User: My starting design is a nanobody against a gamma-glutamylcyclotransferase family protein from Cyclobacterium. How does it sit?

Target: MAAVGNLFVYGTLRKGFSHPMAKILEERCQYLGTGTIQGRLFDRGPYPVAVLSPDPEHFVHGDVYALSTEERMLALMDDYEGVGEWLKTGVRFERKQIRVVLADGSRTTAWAYLHSGYTDHFVPIPGGDYLAFKRR

Starting nanobody: QVQLVESGGGLVQAGGSLRLSCAASGYDFGGNFMGWYRQAPGKERELVAGIFRKLGITYYADSVKGRFTISRDNAKNTVYLQMNSLKPEDTAVYYCAAWTRGGGIPDYWGQGTQVTVSS

Computed backbone of the complex, before any changes:
């Protein structure tokens, strides 16, 4: 039994970016639409980072893909995100399974890359929408 | 300090081939992405081909699919771009690029190598 996992992306890998990994997702995975998670989004300069939040008024907007080959794609994403490494931006990504609310109101589970640490000194992105933030 | 050194550019007639090399030094790239961008006169830099080290997963722009092949020699920290069936539209400065960890844009760029395809 091979489960096809979902991936939630909220930053530079969102649909419409010209980044090579975003292009790979668009070419090789099924786009399921936009979605939100209960969390907060922070700007770190080259990319944003998200954390989960217990506050139901906190949302992070993203895109959801169904992965074509979950194990291979997750290995690629783990490598790309530098999972487990402390990055120059003070971020360390962990891959977690989370609940996503899709644009049609339905719920699904997806993998996401979240910061594992404190955010006290991070600059928040109000509204939790990186695409809206970058258009400014 | 990380350096990316391109080689293999030059002048070639349409239909011909070139092989570009990019040697990385000074830092362990681990499982990072390496690739090639190009910039034609008056145009923005565009991603042409890339390779993700661990799984060997590749990306190609539509304009080069079937003609260009990216490969990597991990022992030498080198990537190659084999360019076949070259067209005048492929004329550009080709830049090697690399990421070390995370992020949405390359951390390092080479100085570029000119490729000119004459008709």
């Amino acid at each position: 039994m091979a489960a096809v996992g979902n991936l939630f992306v909220y930053g530079t890998l969102r649909k419409g970016f010209s980044h090579p990994m975003a292009k790979i997702l668009e070419e090789r995975c099924q786009y399921l639409g936009t979605g939100t998670i209960q969390g907060r989004l922070f700007d770190r300069g080259p990319y944003p980072v998200a954390v989960l939040s217990p506050d139901p008024e906190h949302f992070v907007h993203g895109d959801v893909y169904a992965l074509s080959t979950e194990e291979r794609m997750l290995a690629l994403m783990d490598d790309y995100e530098g999972v487990g490494e402390w990055l120059k931006t003070g971020v360390r990504f962990e891959r977690k399974q989370i609940r996503v609310v899709l644009a049609d109101g339905s719920r699904t589970t997806a993998w996401a890359y979240l910061h594992s640490g404190y955010t006290d000194h991070f600059v928040p992105i109000p509204g939790g929408d990186y695409l809206a933030f970058k258009r400014r | 300090q990380v350096q990316l050194v391109e080689s293999g550019g030059g002048l070639v007639q349409a239909g011909g081939s070139l092989r570009l090399s990019c040697a990385a030094s000074g830092y362990d790239f681990g499982g990072n992405f390496m690739g090639w961008y190009r910039q034609a006169p008056g145009k923005e830099r565009e991603l042409v081909a890339g390779i993700f080290r661990k799984l060997g997963i590749t990306y190609y722009a539509d304009s080069v699919k079937g003609r260009f092949t990216i490969s990597r020699d991990n022992a030498k920290n080198t990537v190659y771009l084999q360019m076949n069936s070259l067209k005048p539209e492929d004329t550009a400065v080709y830049y090697c690029a690399a990421w070390t960890r995370g992020g949405g844009i390359p951390d390092y760029w080479g100085q570029g190598t000119q490729v000119t395809v004459s008709s």

Expert: All structures and outcomes here are computed predictions, with no assay behind them. Numbering is sequential along each chain, not by an antibody scheme.

The binder's Phe33, Leu47 and Trp99 gather around target Pro20. CDR2 lies against the target's helices, with its Phe52 on a largely hydrophobic patch. In CDR3, Arg101 pairs with target Glu85, while Gly102, Gly103 and Gly104 make backbone hydrogen bonds.

User: The backbone of Gly104 bonds to target His19. Is the G104S variant going to bind worse?

Expert: No, it is predicted to bind about equally, so the starting design remains the running best. Ser104 only grazes target Thr12 and Pro46. Binder Trp99 takes over the bond to His19, but Gly102 loses its bond to target Tyr80, so gains and losses may cancel.

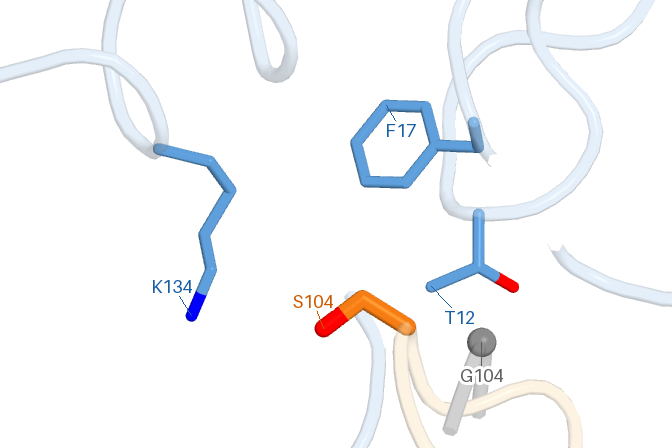
G104S near target Thr12, Phe17 and Lys134, with the old binder overlaid on the new pose, the old residue gray, the new orange and the target's residues blue. The close-ups each come from a single predicted structure, whose polar contacts are dashed; the text goes by what most predictions agree on, which may be fewer bonds.

User: Phe52 touches target Met21, Ile24, Leu76 and Tyr80, and Gly103 bonds to that same tyrosine. What does F52R/G103L do to affinity?

Expert: It reduces predicted affinity, and the pair is dropped. Neither new side chain can be placed reliably. Arginine may suit the hydrophobic patch poorly, or leucine may crowd the loop, but this step cannot separate them.

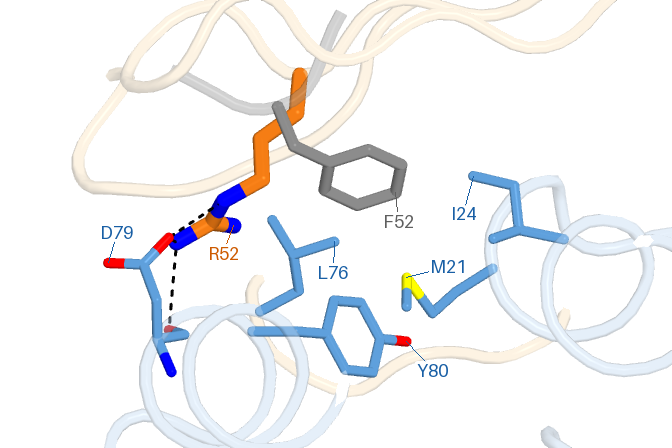
F52R beside target Met21, Ile24, Leu76, Asp79 and Tyr80.

User: I'm deciding whether to order G102R, which replaces the glycine bonded backbone to backbone with target Tyr80. Does it bind better or worse than the running best?

Expert: Better; predicted binding improves, and G102R is carried forward. Arg102 lies against target Tyr47, Glu81 and Phe93, forms a salt bridge with Glu81 and bonds through its backbone to Thr12. It probably fills space that glycine leaves empty. Meanwhile, binder Phe33 replaces Phe52 against target Met21 and Ile24.

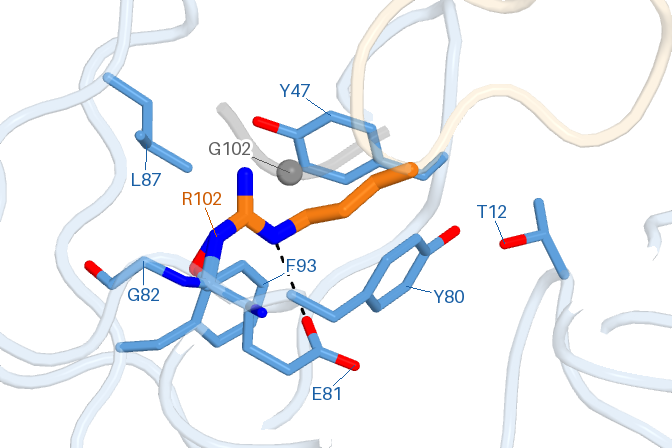
G102R among target Thr12, Tyr47, Tyr80, Glu81 and Phe93.

User: Y59K/R102W replaces that arginine along with Tyr59, which rests on target Lys23, Ile24 and Glu27. Is this variant going to bind worse?

Expert: Yes, far worse in the prediction, so it is set aside. The model leaves both new residues' placement uncertain. Tryptophan could be too bulky for the site, and lysine could be repelled by target Lys23, but both are guesses.

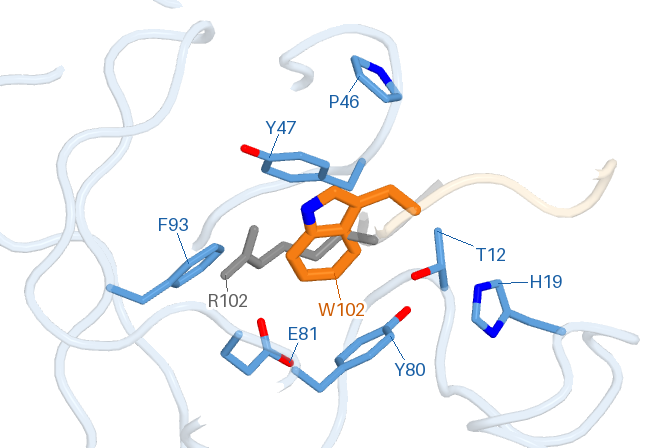
R102W with target Thr12, Tyr47, Glu81 and Phe93.

User: What does R102N do to affinity, given that it removes the charge paired with target Glu81?

Expert: It leaves predicted affinity about where it is, and Arg102 stays. Asn102 still touches target Tyr47 and hydrogen-bonds to Glu81. This suggests that a neutral polar partner for the glutamate can serve about as well as a charged one.

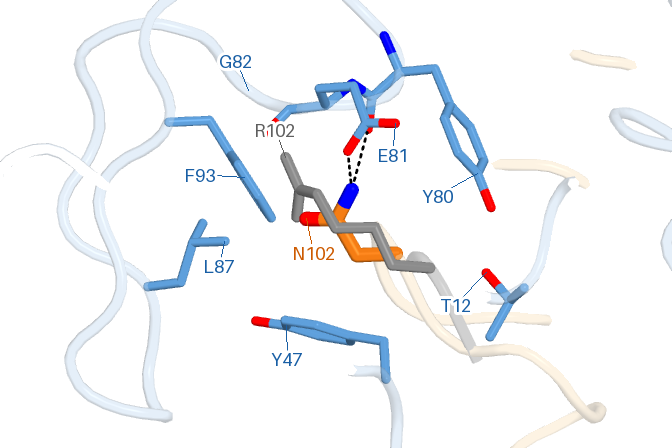
R102N with target Tyr47, Tyr80, Glu81 and Phe93.

User: Lys54 forms a salt bridge with target Asp79, while Thr100 has no steady contact. If I order K54R/T100E, should I expect better or worse binding?

Expert: Better; modelled binding improves, and both substitutions join the running best. Arg54 keeps the bridge to Asp79, and Glu100 adds one to target Lys88. The new charge pair is a plausible reason, though neither substitution is tested alone.

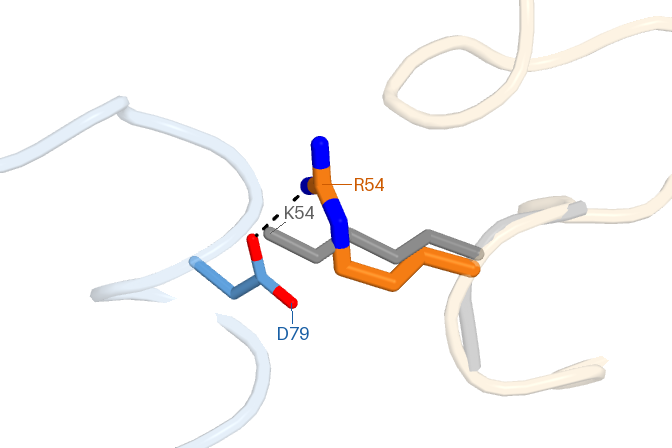
K54R beside target Asp79.

User: The backbone of Thr58 bonds to target Arg28, and Trp99 covers target His19 and Pro20. Is T58E/W99Q going to bind worse?

Expert: Yes, it is predicted to be worse and is not kept. Glu58 preserves the backbone bond. Gln99 hydrogen-bonds to target His19 but leaves Pro20, and binder Phe33 loses target His19, Met21 and Ile24. Tryptophan may support that hydrophobic cluster, although T58E could share the blame.

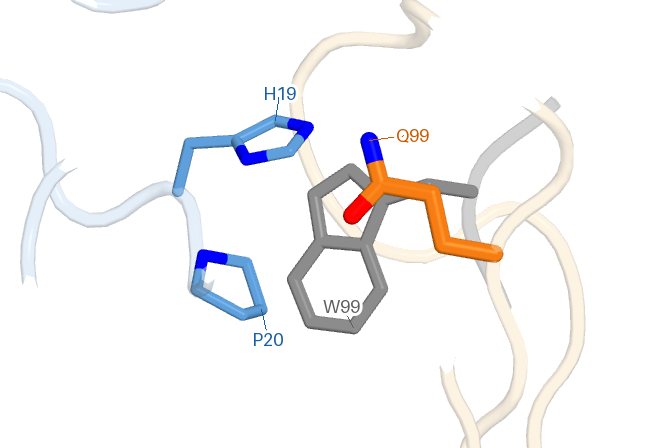
W99Q beside target His19 and Pro20.

User: Gly103 now bonds through its backbone to target His19, and Gly104 only skims target Thr12, Phe17, His19 and Pro46. What does G103H/G104L do to affinity?

Expert: It raises predicted affinity, giving a new running best. His103 keeps the backbone bond and leans on target Pro46 and Tyr47, while Leu104 settles against target Thr12 and Phe17. Together they probably bury more surface, and replacing glycines may also steady the loop.

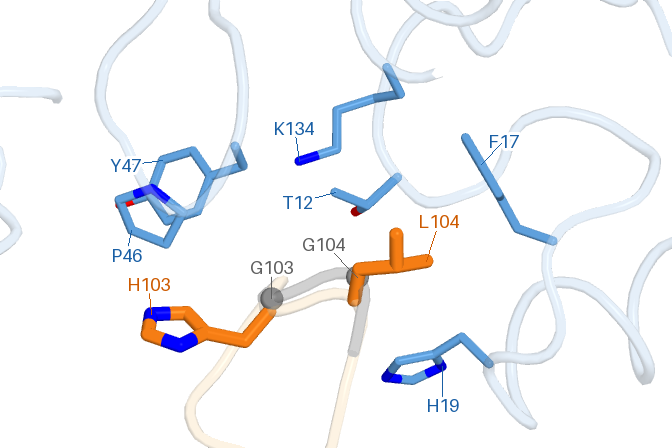
G103H/G104L among target Thr12, Phe17, His19, Pro46 and Tyr47.

User: I'm considering F52L. Phe52 now meets target Leu76, Asp79 and Tyr80. Does the variant bind better or worse?

Expert: Neither; the prediction is about the same, so it is not adopted. Leu52 only brushes Asp79 and Tyr80, while binder Leu55 reaches target Asp79 and Ile57 reaches target Arg28. The ring seems dispensable in this design.

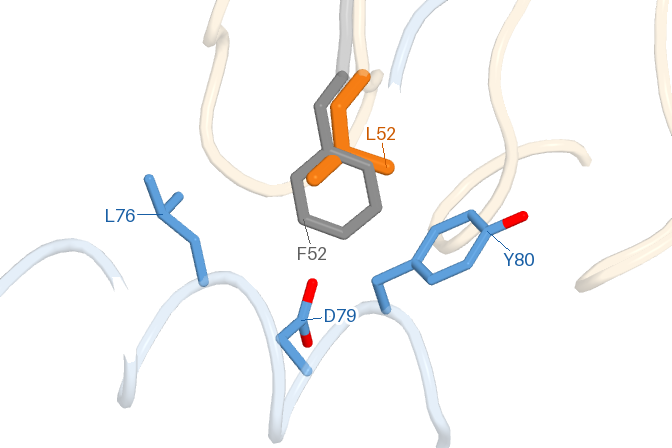
F52L near target Leu76, Asp79 and Tyr80.

User: Arg101 runs along target Tyr80, Glu81 and Gly82, bonding to the Tyr80 backbone and pairing with Glu85. Leu104 touches target Thr12 and Phe17. Is R101S/L104V going to bind worse?

Expert: Yes, computed binding is worse, and the running best stands. Val104 keeps the same partners, but Ser101 hardly reaches target Tyr47 and Tyr80, and the bridge from Glu100 to target Lys88 disappears. Shortening residue 101 is a likely cause, though it is not isolated.

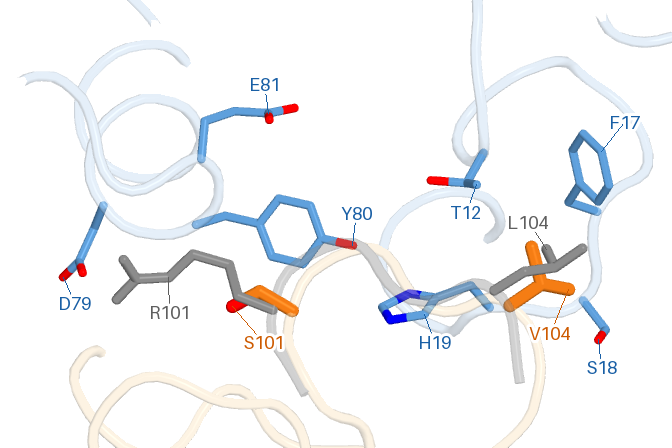
R101S/L104V with target Thr12, Phe17, Tyr80 and Glu81.

User: L55I/L104Y changes that same Leu104, plus Leu55, which rests on target Leu76. What does it do to affinity?

Expert: It reduces predicted affinity, so both leucines stay. Ile55 still touches target Leu76, and Tyr104 still touches target Thr12 and Phe17. The contacts do not explain the drop.

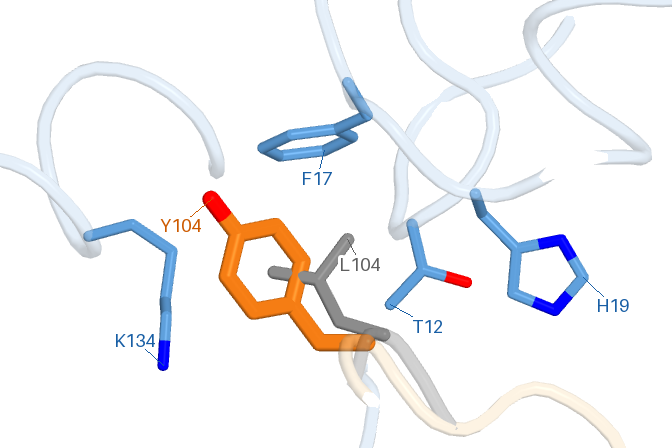
L104Y near target Thr12, Phe17, His19 and Lys134.

User: Suppose I order L55R/R101Y, replacing the leucine on target Leu76 and the arginine paired with target Glu85. Is binding better or worse?

Expert: Neither; it is predicted to be about the same, and nothing is carried forward. Arg55 touches target Ala75 and Leu76 and takes over the Asp79 salt bridge from binder Arg54. Tyr101 bonds to the backbone of target Glu81 and lies along Gly82 and Leu87, perhaps making up for the lost charge pair.

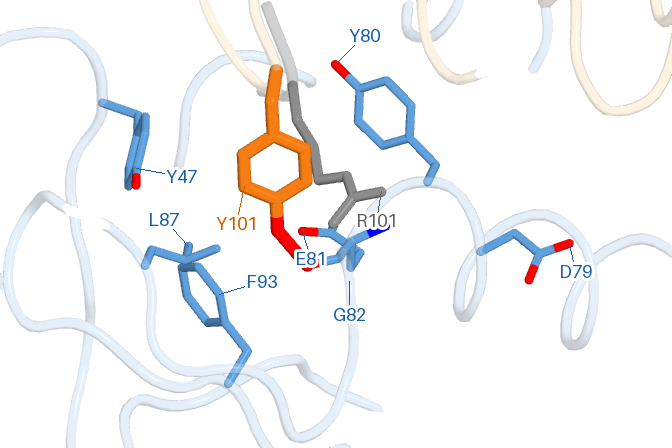
R101Y with target Tyr80, Glu81, Gly82 and Leu87.

User: Tyr59 currently lies against target Lys23 and Ile24. Is Y59M going to bind worse?

Expert: No, about equally in the model, and Tyr59 stays. Met59 keeps both partners and adds target Pro20, while binder Asp62 pairs with Lys23. A flexible hydrophobic chain apparently covers this surface as well as a ring.

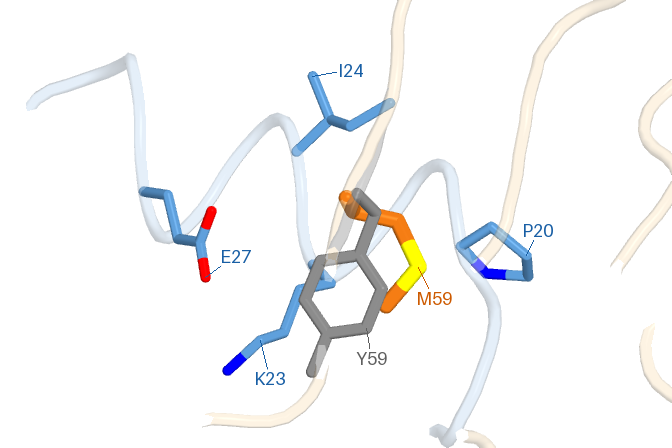
Y59M beside target Pro20, Lys23, Ile24 and Glu27.

User: Phe33, in CDR1, nestles among target His19, Pro20, Met21, Ile24 and Tyr80. What does F33I do to affinity?

Expert: It leaves expected affinity about unchanged, so Phe33 remains. Ile33 holds only target Pro20 and Tyr80, but binder Phe52 shifts onto Pro20, Met21 and Ile24. That neighbouring ring probably compensates for the smaller side chain.

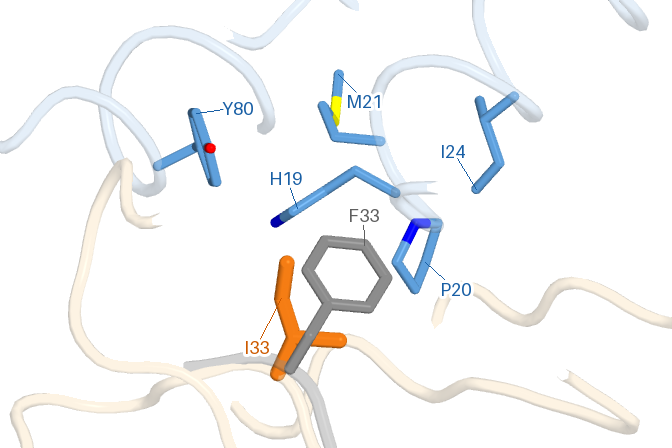
F33I among target His19, Pro20, Met21, Ile24 and Tyr80.

User: I'm weighing Y59E/R101M, which changes the tyrosine on target Lys23 and Ile24 and the arginine bonded to target Tyr80 and Glu85. Better or worse than the running best?

Expert: Worse; predicted binding drops, and the pair is discarded. Glu59 keeps its neighbours but brings negative charge close to target Glu27. Met101 loses the hydrogen bond and salt bridge, making only glancing contact. Either change could account for the loss.

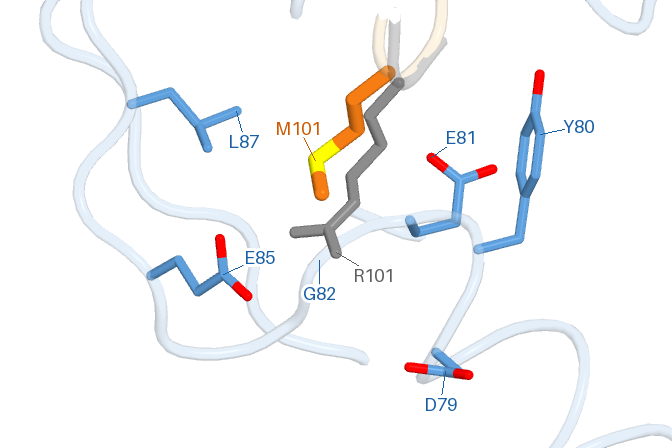
R101M near target Tyr80, Gly82, Glu85 and Leu87.

User: Returning to Phe33 in its pocket around target Pro20 and Met21, is F33V going to bind worse?

Expert: No, predicted binding is about equal, and the running best is unchanged. Val33 touches target Pro20 and Tyr80, and binder Phe52 again moves over Met21 and Ile24, probably compensating. The bridge from Glu100 to target Lys88 is lost too, so it may not be essential.

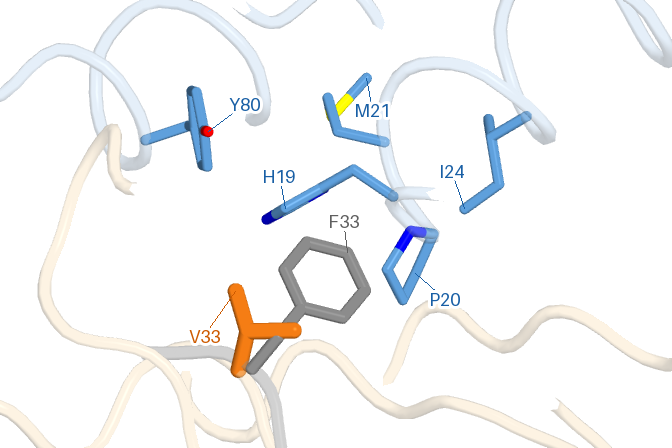
F33V among target His19, Pro20, Met21, Ile24 and Tyr80.

User: And what does F33K, in that same pocket, do to affinity?

Expert: It reduces predicted affinity greatly and is rejected. Lys33 hydrogen-bonds to target His19 but gives up the rest of the pocket, and binder Arg101 loses its hold on target Tyr80. Since isoleucine and valine are tolerated, the likely problem is placing a charge in hydrophobic surroundings.

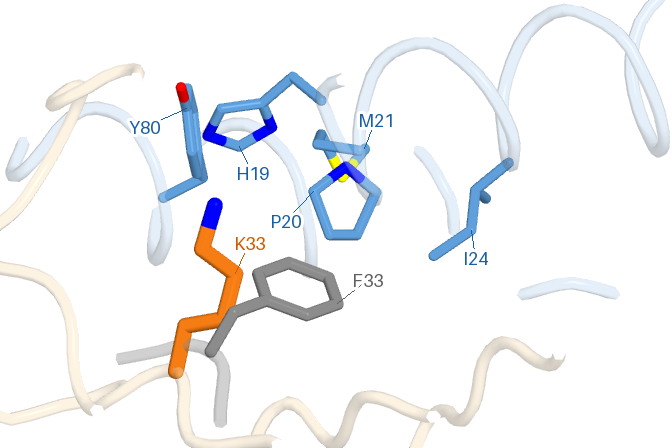
F33K among target His19, Pro20, Met21, Ile24 and Tyr80.

User: I'm deciding on F52D, which removes the ring touching target Leu76, Asp79 and Tyr80. Does it bind better or worse?

Expert: Better; predicted binding improves, and F52D is kept. Asp52 touches target Leu76 and sits near the like-charged Asp79, so its own contacts do not explain the gain. Rearrangement might: binder Asn32 now bonds to target Asp79, Phe33 reaches target Leu76, and the Leu55 backbone bonds to target Arg72, although Arg101 lets go of target Tyr80.

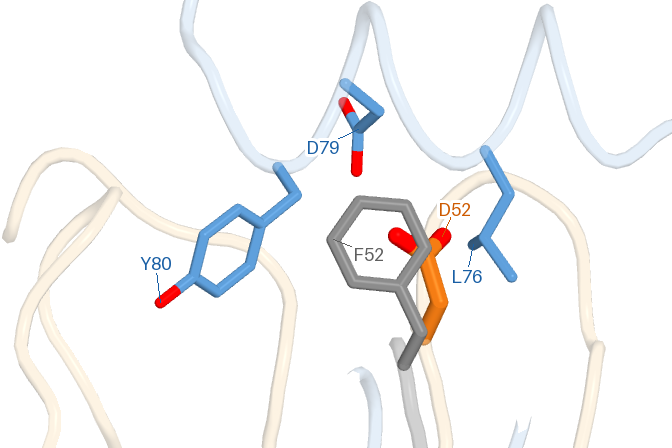
F52D near target Leu76, Asp79 and Tyr80.

User: Which design is best overall?

Expert: The one carrying F52D/K54R/T100E/G102R/G103H/G104L. It is predicted to bind far better than the start, and its interface is modelled with confidence.

Final nanobody: QVQLVESGGGLVQAGGSLRLSCAASGYDFGGNFMGWYRQAPGKERELVAGIDRRLGITYYADSVKGRFTISRDNAKNTVYLQMNSLKPEDTAVYYCAAWERRHLIPDYWGQGTQVTVSS

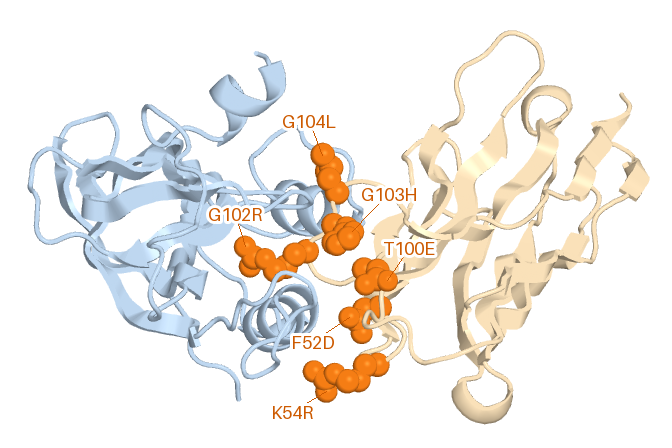
The final complex, with the target pale blue, the binder pale orange and side chains that differ from the start as orange spheres.

User: What does this target want from a binder?

Expert: The predictions favor a hydrophobic centre over target Pro20 and its neighbours, built from binder Phe33, Leu47, Tyr59 and Trp99. Methionine also serves at 59. Isoleucine and valine serve at 33, but they are tested only with Phe52 there to compensate. At 52 itself, aspartate is favored in the final setting, possibly for what it lets its neighbours do.

In CDR3, they favor side chains in place of the glycines: arginine or asparagine at 102 to meet target Tyr47 and Glu81, and His103 together with Leu104 to cover target Pro46, Tyr47, Thr12 and Phe17. Position 101 seems to suit a long, hydrogen-bonding side chain such as arginine or tyrosine. Glu100, facing target Lys88, is favored in combination with Arg54.

The clearest thing to avoid is lysine at 33. Charges at 59, serine or methionine at 101, tryptophan at 102, and the pairs F52R/G103L, T58E/W99Q and L55I/L104Y also accompany weaker predicted binding, but all come from double substitutions, so their individual costs remain uncertain.